The starting design is a 72-residue minibinder with three β-strands and a helix that follows the first strand. It has no settled position on its target, an ACT domain-containing protein from Clostridia, so no contacts can be assigned to it. All structures and effects on binding here are computed predictions, not measurements.

Target sequence: MDINLYANLNQGIDSFLRVATTLRRKEITIKSISMITDNYKNTGMRLTIDEEETSVQEVINYMNKLYDVRDIEAQ

Starting design: SSSSSLKIVVEFPSSGSDAEEGREFLRMQVAKLLPLVARLAAGEDVDVTIDVEVEEDDDITYYRITINIDFR

Modelled complex:
């Protein structure tokens, strides 16, 4: 089952790139990662993972440790 | 075995731009994404597809870059 994680990014595309690189380095299987910005300072991110392959809480914990990420939540 | 894949979607709202300015903006954003794609694909057999879409909604033009990386 696919689950979406949503978060805000602190430094736009640079934060997006660092998050994607970090998750890849941790060998977390990502179905998709997307970024949507309303303006140059408000950048949202959506991450889609398969909760049967990846612990959602573990991903949340990794992302909460990153300076780049705020307000991560699953839906 | 099943292949894994990664989809990267980046969407930018823009206003007041003409088509040439929109294409230049997209080119700059793709250029920022290419190092990430190369890093994610390094040392692996991959198929990479890059799609660019333009969507207009309520006087806002959205540029969407979709990069699909299929790991073999």
């Amino acid at each position: 089952m696919d689950i979406n994680l949503y978060a805000n990014l602190n430094q736009g595309i640079d934060s997006f790139l660092r998050v994607a690189t970090t998750l890849r380095r941790k060998e977390i299987t990502i179905k998709s990662i997307s970024m949507i910005t309303d303006n140059y300072k408000n950048t949202g991110m959506r991450l889609t993972i398969d909760e049967e392959e990846t612990s959602v809480q573990e991903v949340i914990n990794y992302m909460n440790k990153l300076y780049d990420v705020r307000d991560i939540e699953a839906q | 075995s099943s292949s894994s894949s990664l989809k990267i979607v980046v969407e930018f709202p823009s206003s007041g731009s003409d088509a040439e300015e929109g294409r230049e903006f997209l080119r700059m954003q793709v250029a920022k994404l290419l190092p990430l794609v190369a890093r994610l694909a390094a040392g692996e057999d991959v198929d990479v597809t890059i799609d660019v879409e333009v969507e207009e909604d309520d006087d806002i033009t959205y540029y969407r870059i979709t990069i699909n990386i299929d790991f073999r």

Each design is made from, and compared with, the parent, which is the best design so far.

## Design 1: V10L+F12L

V10L+F12L is predicted to weaken binding. Both mutations lie in the binder's first strand and keep it hydrophobic, lengthening one side chain and removing the aromatic ring from the other. Neither the parent nor this design docks reliably, so contacts cannot explain the loss or assign it to either mutation. Both are dropped.

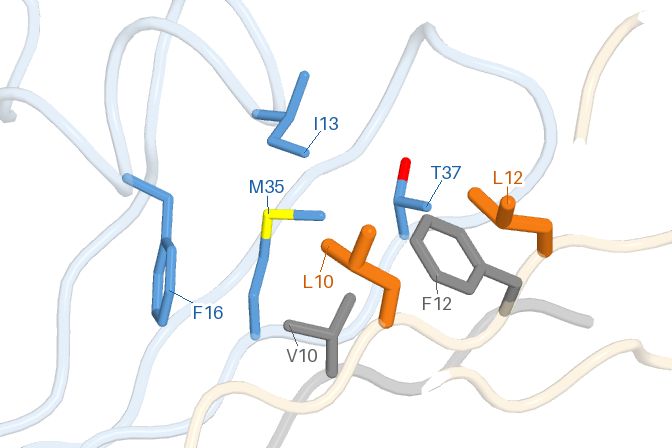
V10L+F12L with target Ile13, Phe16, Met35 and Thr37, showing old side chains in gray, new ones in orange and target residues in blue. These views use one predicted model apiece and draw its polar contacts as dashes; the text goes by what most predictions agree on, which may be fewer bonds.

## Design 2: K7Y

With K7Y, predicted affinity falls. A flexible, positively charged side chain in the binder's first strand becomes a bulky aromatic one. The binder's placement remains uncertain, leaving no contacts to interpret, and Lys7 stays.

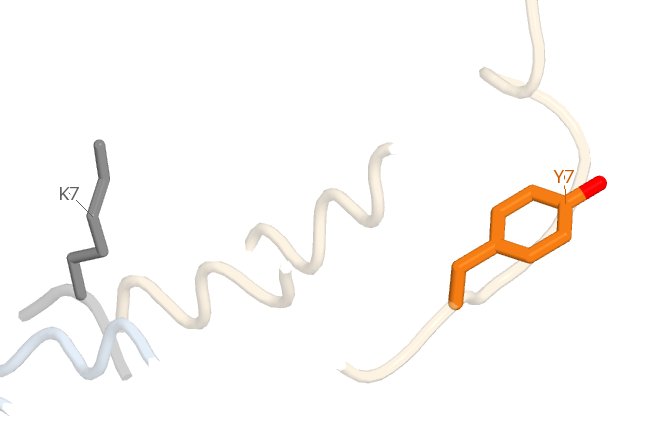
K7Y, with the old binder overlaid on the new pose and no target residue close enough to draw.

## Design 3: E11L

E11L leaves predicted binding about the same. Trading a negative charge on the first strand for a hydrophobic side chain does not settle the binder on the target. The starting design remains the parent.

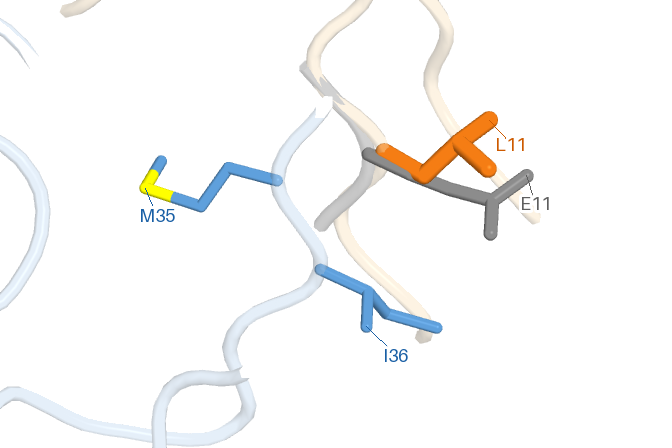
E11L, shown with target Met35 and Ile36.

## Design 4: V46A

V46A makes little difference to predicted affinity. It trims a hydrophobic side chain in the binder's second strand, and the resulting Ala46 has no consistent contact with the target. The mutation is not kept.

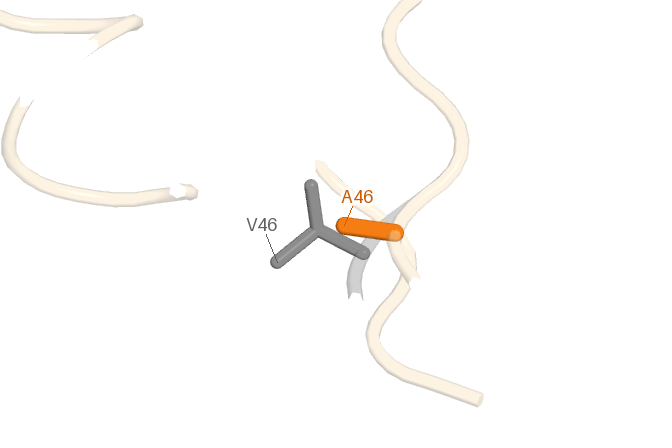
V46A, with no target residue near enough to show.

## Design 5: P13N

P13N brings a large predicted gain in binding. The binder now has a defined pose, with its first strand paired against a target strand. Binder Asn13 makes backbone-to-backbone hydrogen bonds with target Thr37 and Asn39. It also rests against target Asp38 and hydrogen-bonds to that residue and to the Asn39 backbone.

Proline lacks a backbone NH and restricts the chain's shape, so it probably obstructed this pairing. Asparagine restores the NH and adds a polar side chain, although this design cannot separate the two benefits. It becomes the parent.

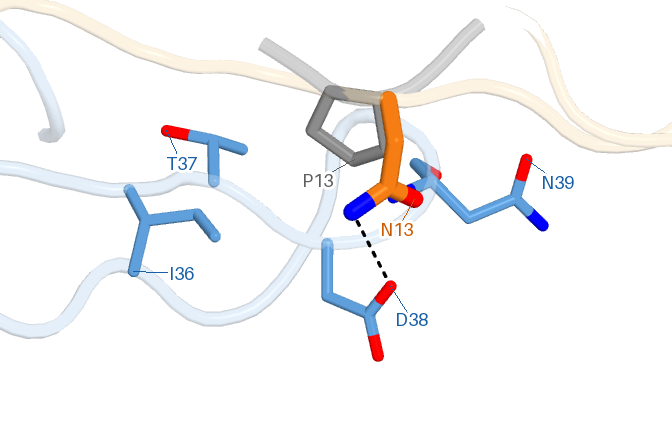
P13N beside target Ile36, Thr37, Asp38 and Asn39.

## Design 6: I8S

I8S is predicted to impair binding severely. In the parent, Ile8 on the first strand sits against target Phe16 and Ile33. Ser8 holds no stable contact, and the binder adopts a different pose. A small polar side chain probably cannot cover this hydrophobic patch between the target's helix and strand. Ile8 is retained.

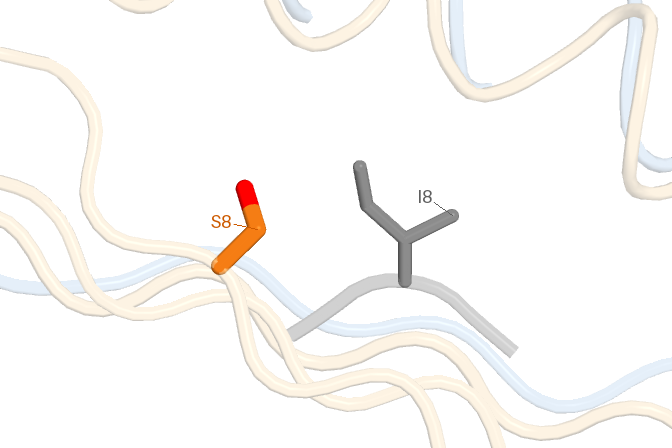
I8S, with the old binder superimposed on the new pose and no target residue within drawing range.

## Design 7: E11R+E44H

Predicted affinity falls sharply with E11R+E44H. On the binder's first strand, Arg11 keeps the contacts of Glu11: backbone hydrogen bonds to target Met35 and Thr37, and packing against Ile36. In a binder loop, Glu44's salt bridge to target Arg24 gives way to a hydrogen bond from His44.

The lost charge pair could contribute, as could the charge reversal at position 11, but their effects are not separated. Neither mutation is carried forward.

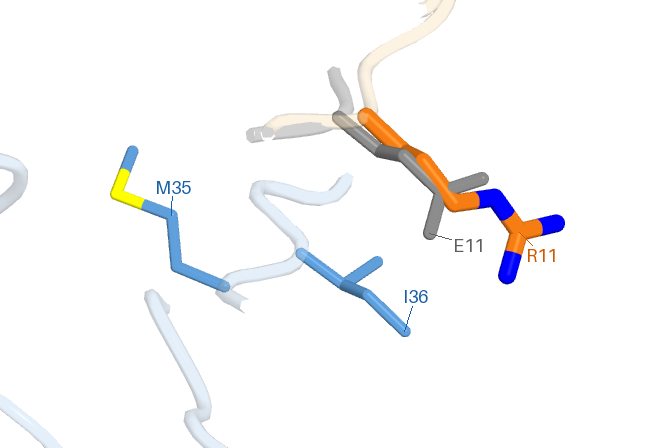
E11R with target Met35 and Ile36.

## Design 8: K7L+R39V

K7L+R39V is predicted to improve binding. Like the lysine before it, binder Leu7 pairs through its backbone with target Lys31 and Ile33 and lies against Ser32. In the binder's helix, Arg39 had no lasting contact, whereas the Val39 backbone hydrogen-bonds to target Arg24.

Removing positive charges may ease the approach to target Lys31 and Arg24, though neither mutation can take the credit alone. Binder Glu44 also loses its salt bridge to Arg24, which suggests that this pair is dispensable and may not explain design 7. Both mutations enter the parent.

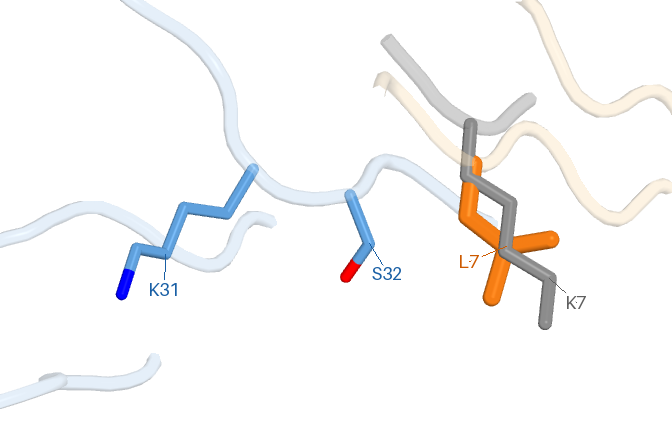
K7L alongside target Lys31 and Ser32.

## Design 9: E21N

E21N has no clear effect on predicted binding. Glu21 in the binder's helix leans on target Tyr40, which the shorter Asn21 only grazes. Binder Phe12 also loses contact with Tyr40, and Asn13 loses its backbone pairing with target Thr37 and Asn39. The contacts do not explain why these losses cost so little. The parent is unchanged.

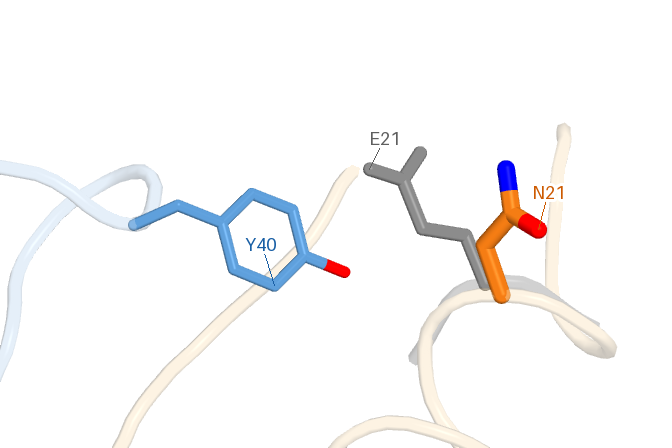
E21N with target Tyr40.

## Design 10: L33W

L33W produces a large predicted loss of affinity. Leu33 extends from the binder's helix to target Ile13, and with tryptophan there the binder no longer docks reliably. Both side chains are hydrophobic, so the likely problem is size: the broad indole ring may not fit where leucine does. Leu33 stays.

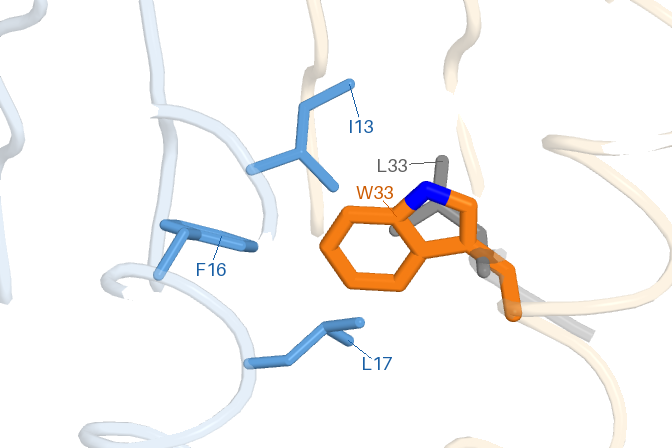
L33W with target Ile13, Phe16 and Leu17.

## Design 11: F25W+K32Y

The F25W+K32Y design is predicted to bind far worse. Both sites are in the binder's helix. Phe25 touches target Tyr40, but Trp25 finds no steady partner. Tyr32 keeps the lysine's contact with target Ile13 and adds Leu17, while replacing the salt bridge to Asp14 with a hydrogen bond.

Binder Ser14 and Glu21 also lose Tyr40, and Asn13 loses a hydrogen bond to the target Asn39 backbone. Disruption around this target loop, the missing salt bridge, or both may be responsible. The pair is discarded.

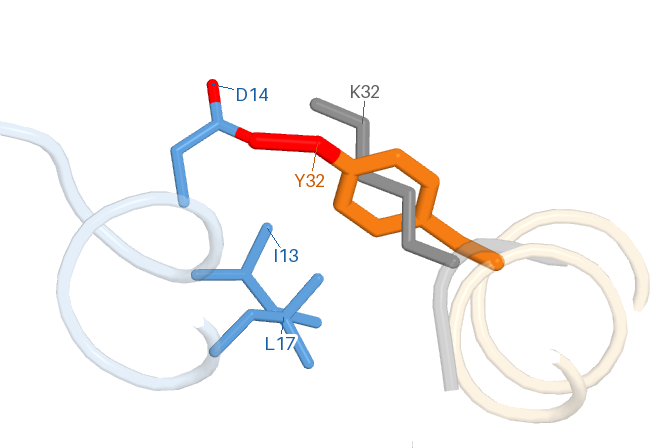
K32Y with target Ile13, Asp14 and Leu17.

## Design 12: I8Q

With I8Q, predicted affinity falls steeply. Binder Gln8 does not maintain the isoleucine's packing against target Phe16 and Ile33, and the pose changes. Glutamine is much longer than serine yet fares similarly, suggesting that this strand position needs hydrophobic character and that length alone is insufficient. The parent keeps Ile8.

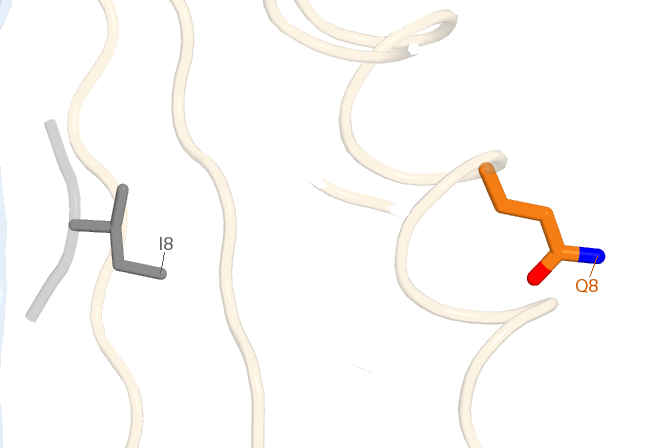
I8Q, with the old binder laid over the new pose and no target residue near enough to draw.

## Design 13: Q29H

Q29H is predicted to strengthen binding. This position in the binder's helix contacts target Ile13 both before and after the mutation. The flat histidine ring may fit against it better than a flexible glutamine, but no new contact accounts for the gain. Binder Phe12 even loses its contact with target Tyr40. This design becomes the parent.

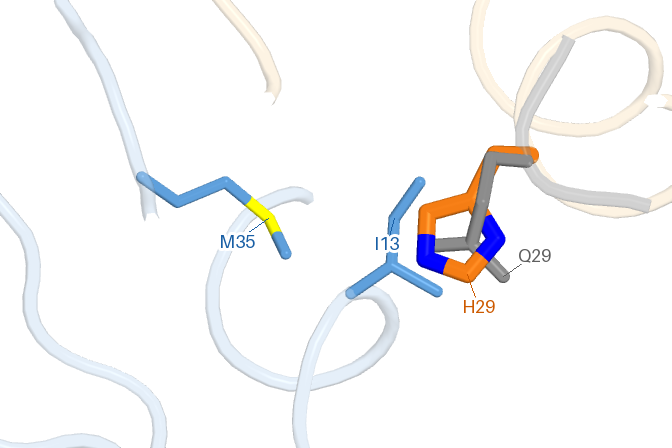
Q29H with target Ile13 and Met35.

## Design 14: L34K+P35G

Predicted affinity holds roughly steady with L34K+P35G. Neither position in the binder's helix engages the target consistently, before or after. Elsewhere, target Arg24 switches its hydrogen bond from the backbone of binder Val39 to that of Leu40 and regains the salt bridge with Glu44. Binder Leu6 also picks up target Ser32. These shifts bring no net predicted benefit, and the mutations are not kept.

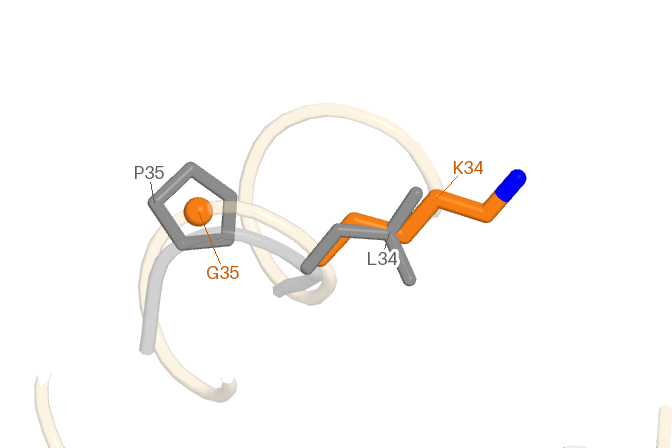
L34K+P35G, with no target residue close enough to appear.

## Design 15: A42V

A42V is predicted to bind about as well as the parent. Ala42, in the loop after the binder's helix, only brushes target Arg24, whereas Val42 hydrogen-bonds to it through the backbone. Arg24 also trades the backbone of binder Val39 for that of Leu40, and binder Phe12 regains target Tyr40. Arg24 seems to accept several nearly equivalent arrangements. Ala42 stays.

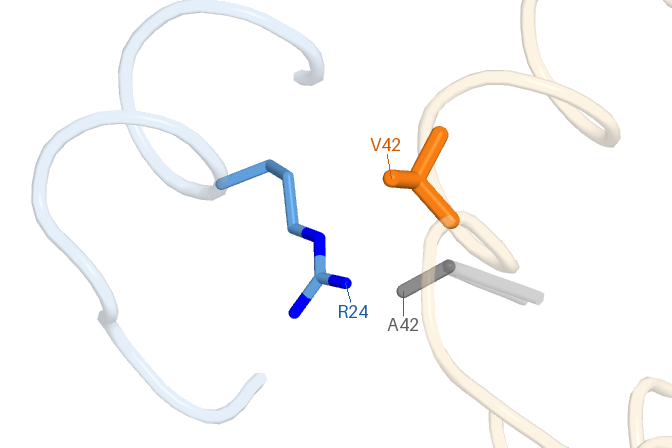
A42V beside target Arg24.

## Design 16: H29E

H29E gives a predicted loss in binding. Binder Glu29 still lies against target Ile13, but Leu33 on the same helix loses target Phe16, while binder Val9 gains a contact with target Ser34. A carboxylate probably suits this hydrophobic surface less well than histidine does, and it may also be repelled by target Asp14. His29 is retained.

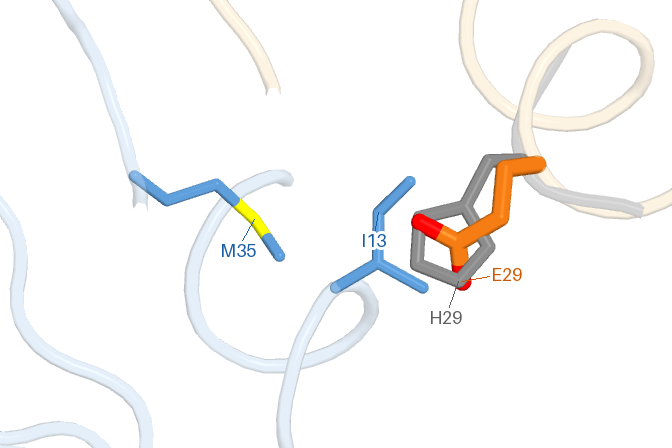
H29E with target Ile13 and Met35.

## Design 17: D70V

Predicted binding is essentially unchanged by D70V. The site is in the binder's third strand, where neither aspartate nor valine makes a persistent target contact. That probably explains why removing the charge matters so little. The mutation is dropped.

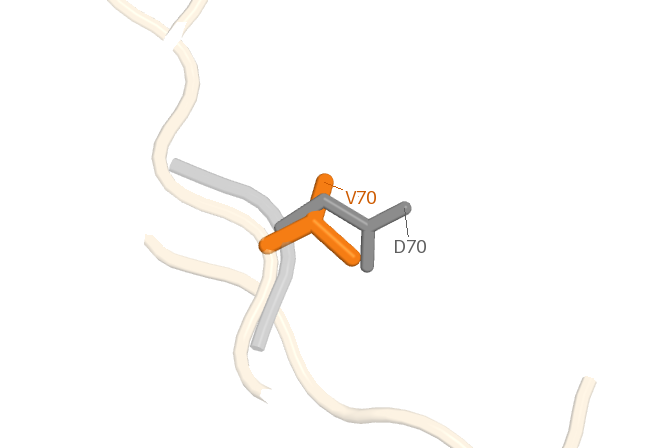
D70V, with no target residue in drawing range.

## Design 18: S15P

S15P is about neutral for predicted affinity. Ser15, at the end of the binder's first strand, hydrogen-bonds to target Asn39 through both backbone and side chain, while Pro15 simply rests against it. Packing or added rigidity may offset the lost bonds. Unlike position 13, this site lies beyond the paired stretch of backbone, which may be why proline is tolerated. Ser15 stays.

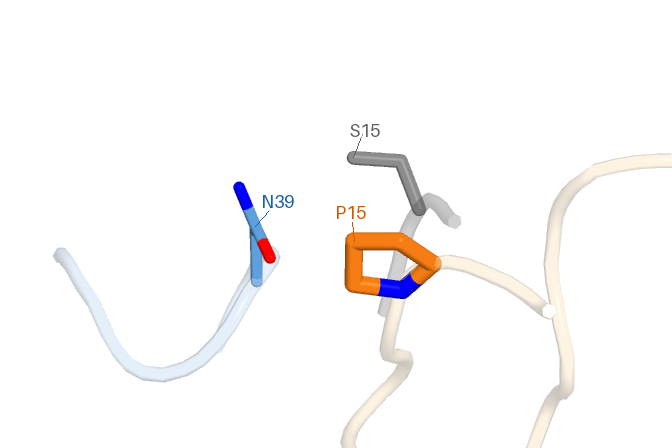
S15P next to target Asn39.

## Design 19: L6V

L6V leaves predicted affinity about where it was. Leu6, early in the binder's first strand, sits against target Ile30, whereas the shorter Val6 only skims Ile30 and Lys31. Binder Val39 meanwhile gains packing against target Arg24. Either the changes balance or the Ile30 contact contributes little. The parent is kept.

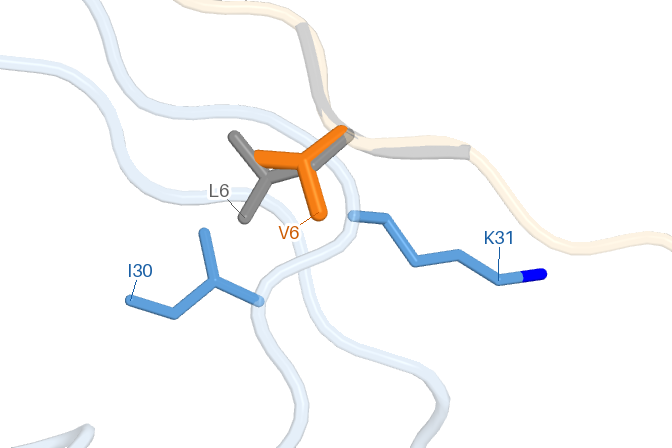
L6V with target Ile30 and Lys31.

## The best design

Design 13 is the best overall, carrying K7L+P13N+Q29H+R39V. It is predicted to bind far better than the starting design, and its interface is modelled with confidence.

Final sequence: SSSSSLLIVVEFNSSGSDAEEGREFLRMHVAKLLPLVAVLAAGEDVDVTIDVEVEEDDDITYYRITINIDFR

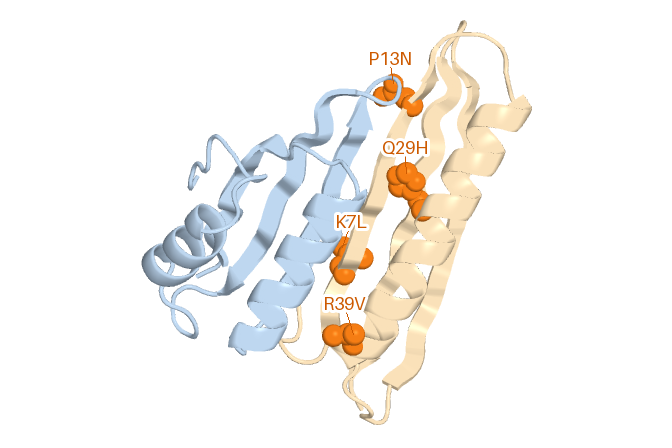
The whole final complex, with the target in pale blue, the binder in pale orange and side chains that differ from the start as orange spheres.

## What this target wants from a binder

The predictions favor a binder strand that pairs with the target backbone from Lys31 to Asn39. Binder Leu7, Val9, Glu11 and Asn13 supply these hydrogen bonds. At position 13, asparagine is strongly preferred to proline, and it also engages target Asp38.

The same strand needs hydrophobic side chains facing the target's hydrophobic patch. Binder Ile8, against target Phe16 and Ile33, has the clearest support, since both polar replacements bring large predicted losses. Binder Val10 extends this surface to target Met35, though it is never mutated alone.

In the binder's helix, the predictions favor histidine over glutamine or glutamate at position 29, and leucine over tryptophan at 33, both against target Ile13. Binder Leu36 covers target Leu17 and Ala20. Binder Phe25, on target Tyr40, and Lys32, paired with target Asp14, appear worth keeping, although they are tested only together. Likewise, uncharged Leu7 and Val39 are favored as a pair, while rearranging the contacts around target Arg24 brings no further predicted gain.

The predictions argue against proline at binder position 13, polar side chains at 8, a negative charge at 29, a bulky ring at 33, and the combinations F25W+K32Y and E11R+E44H.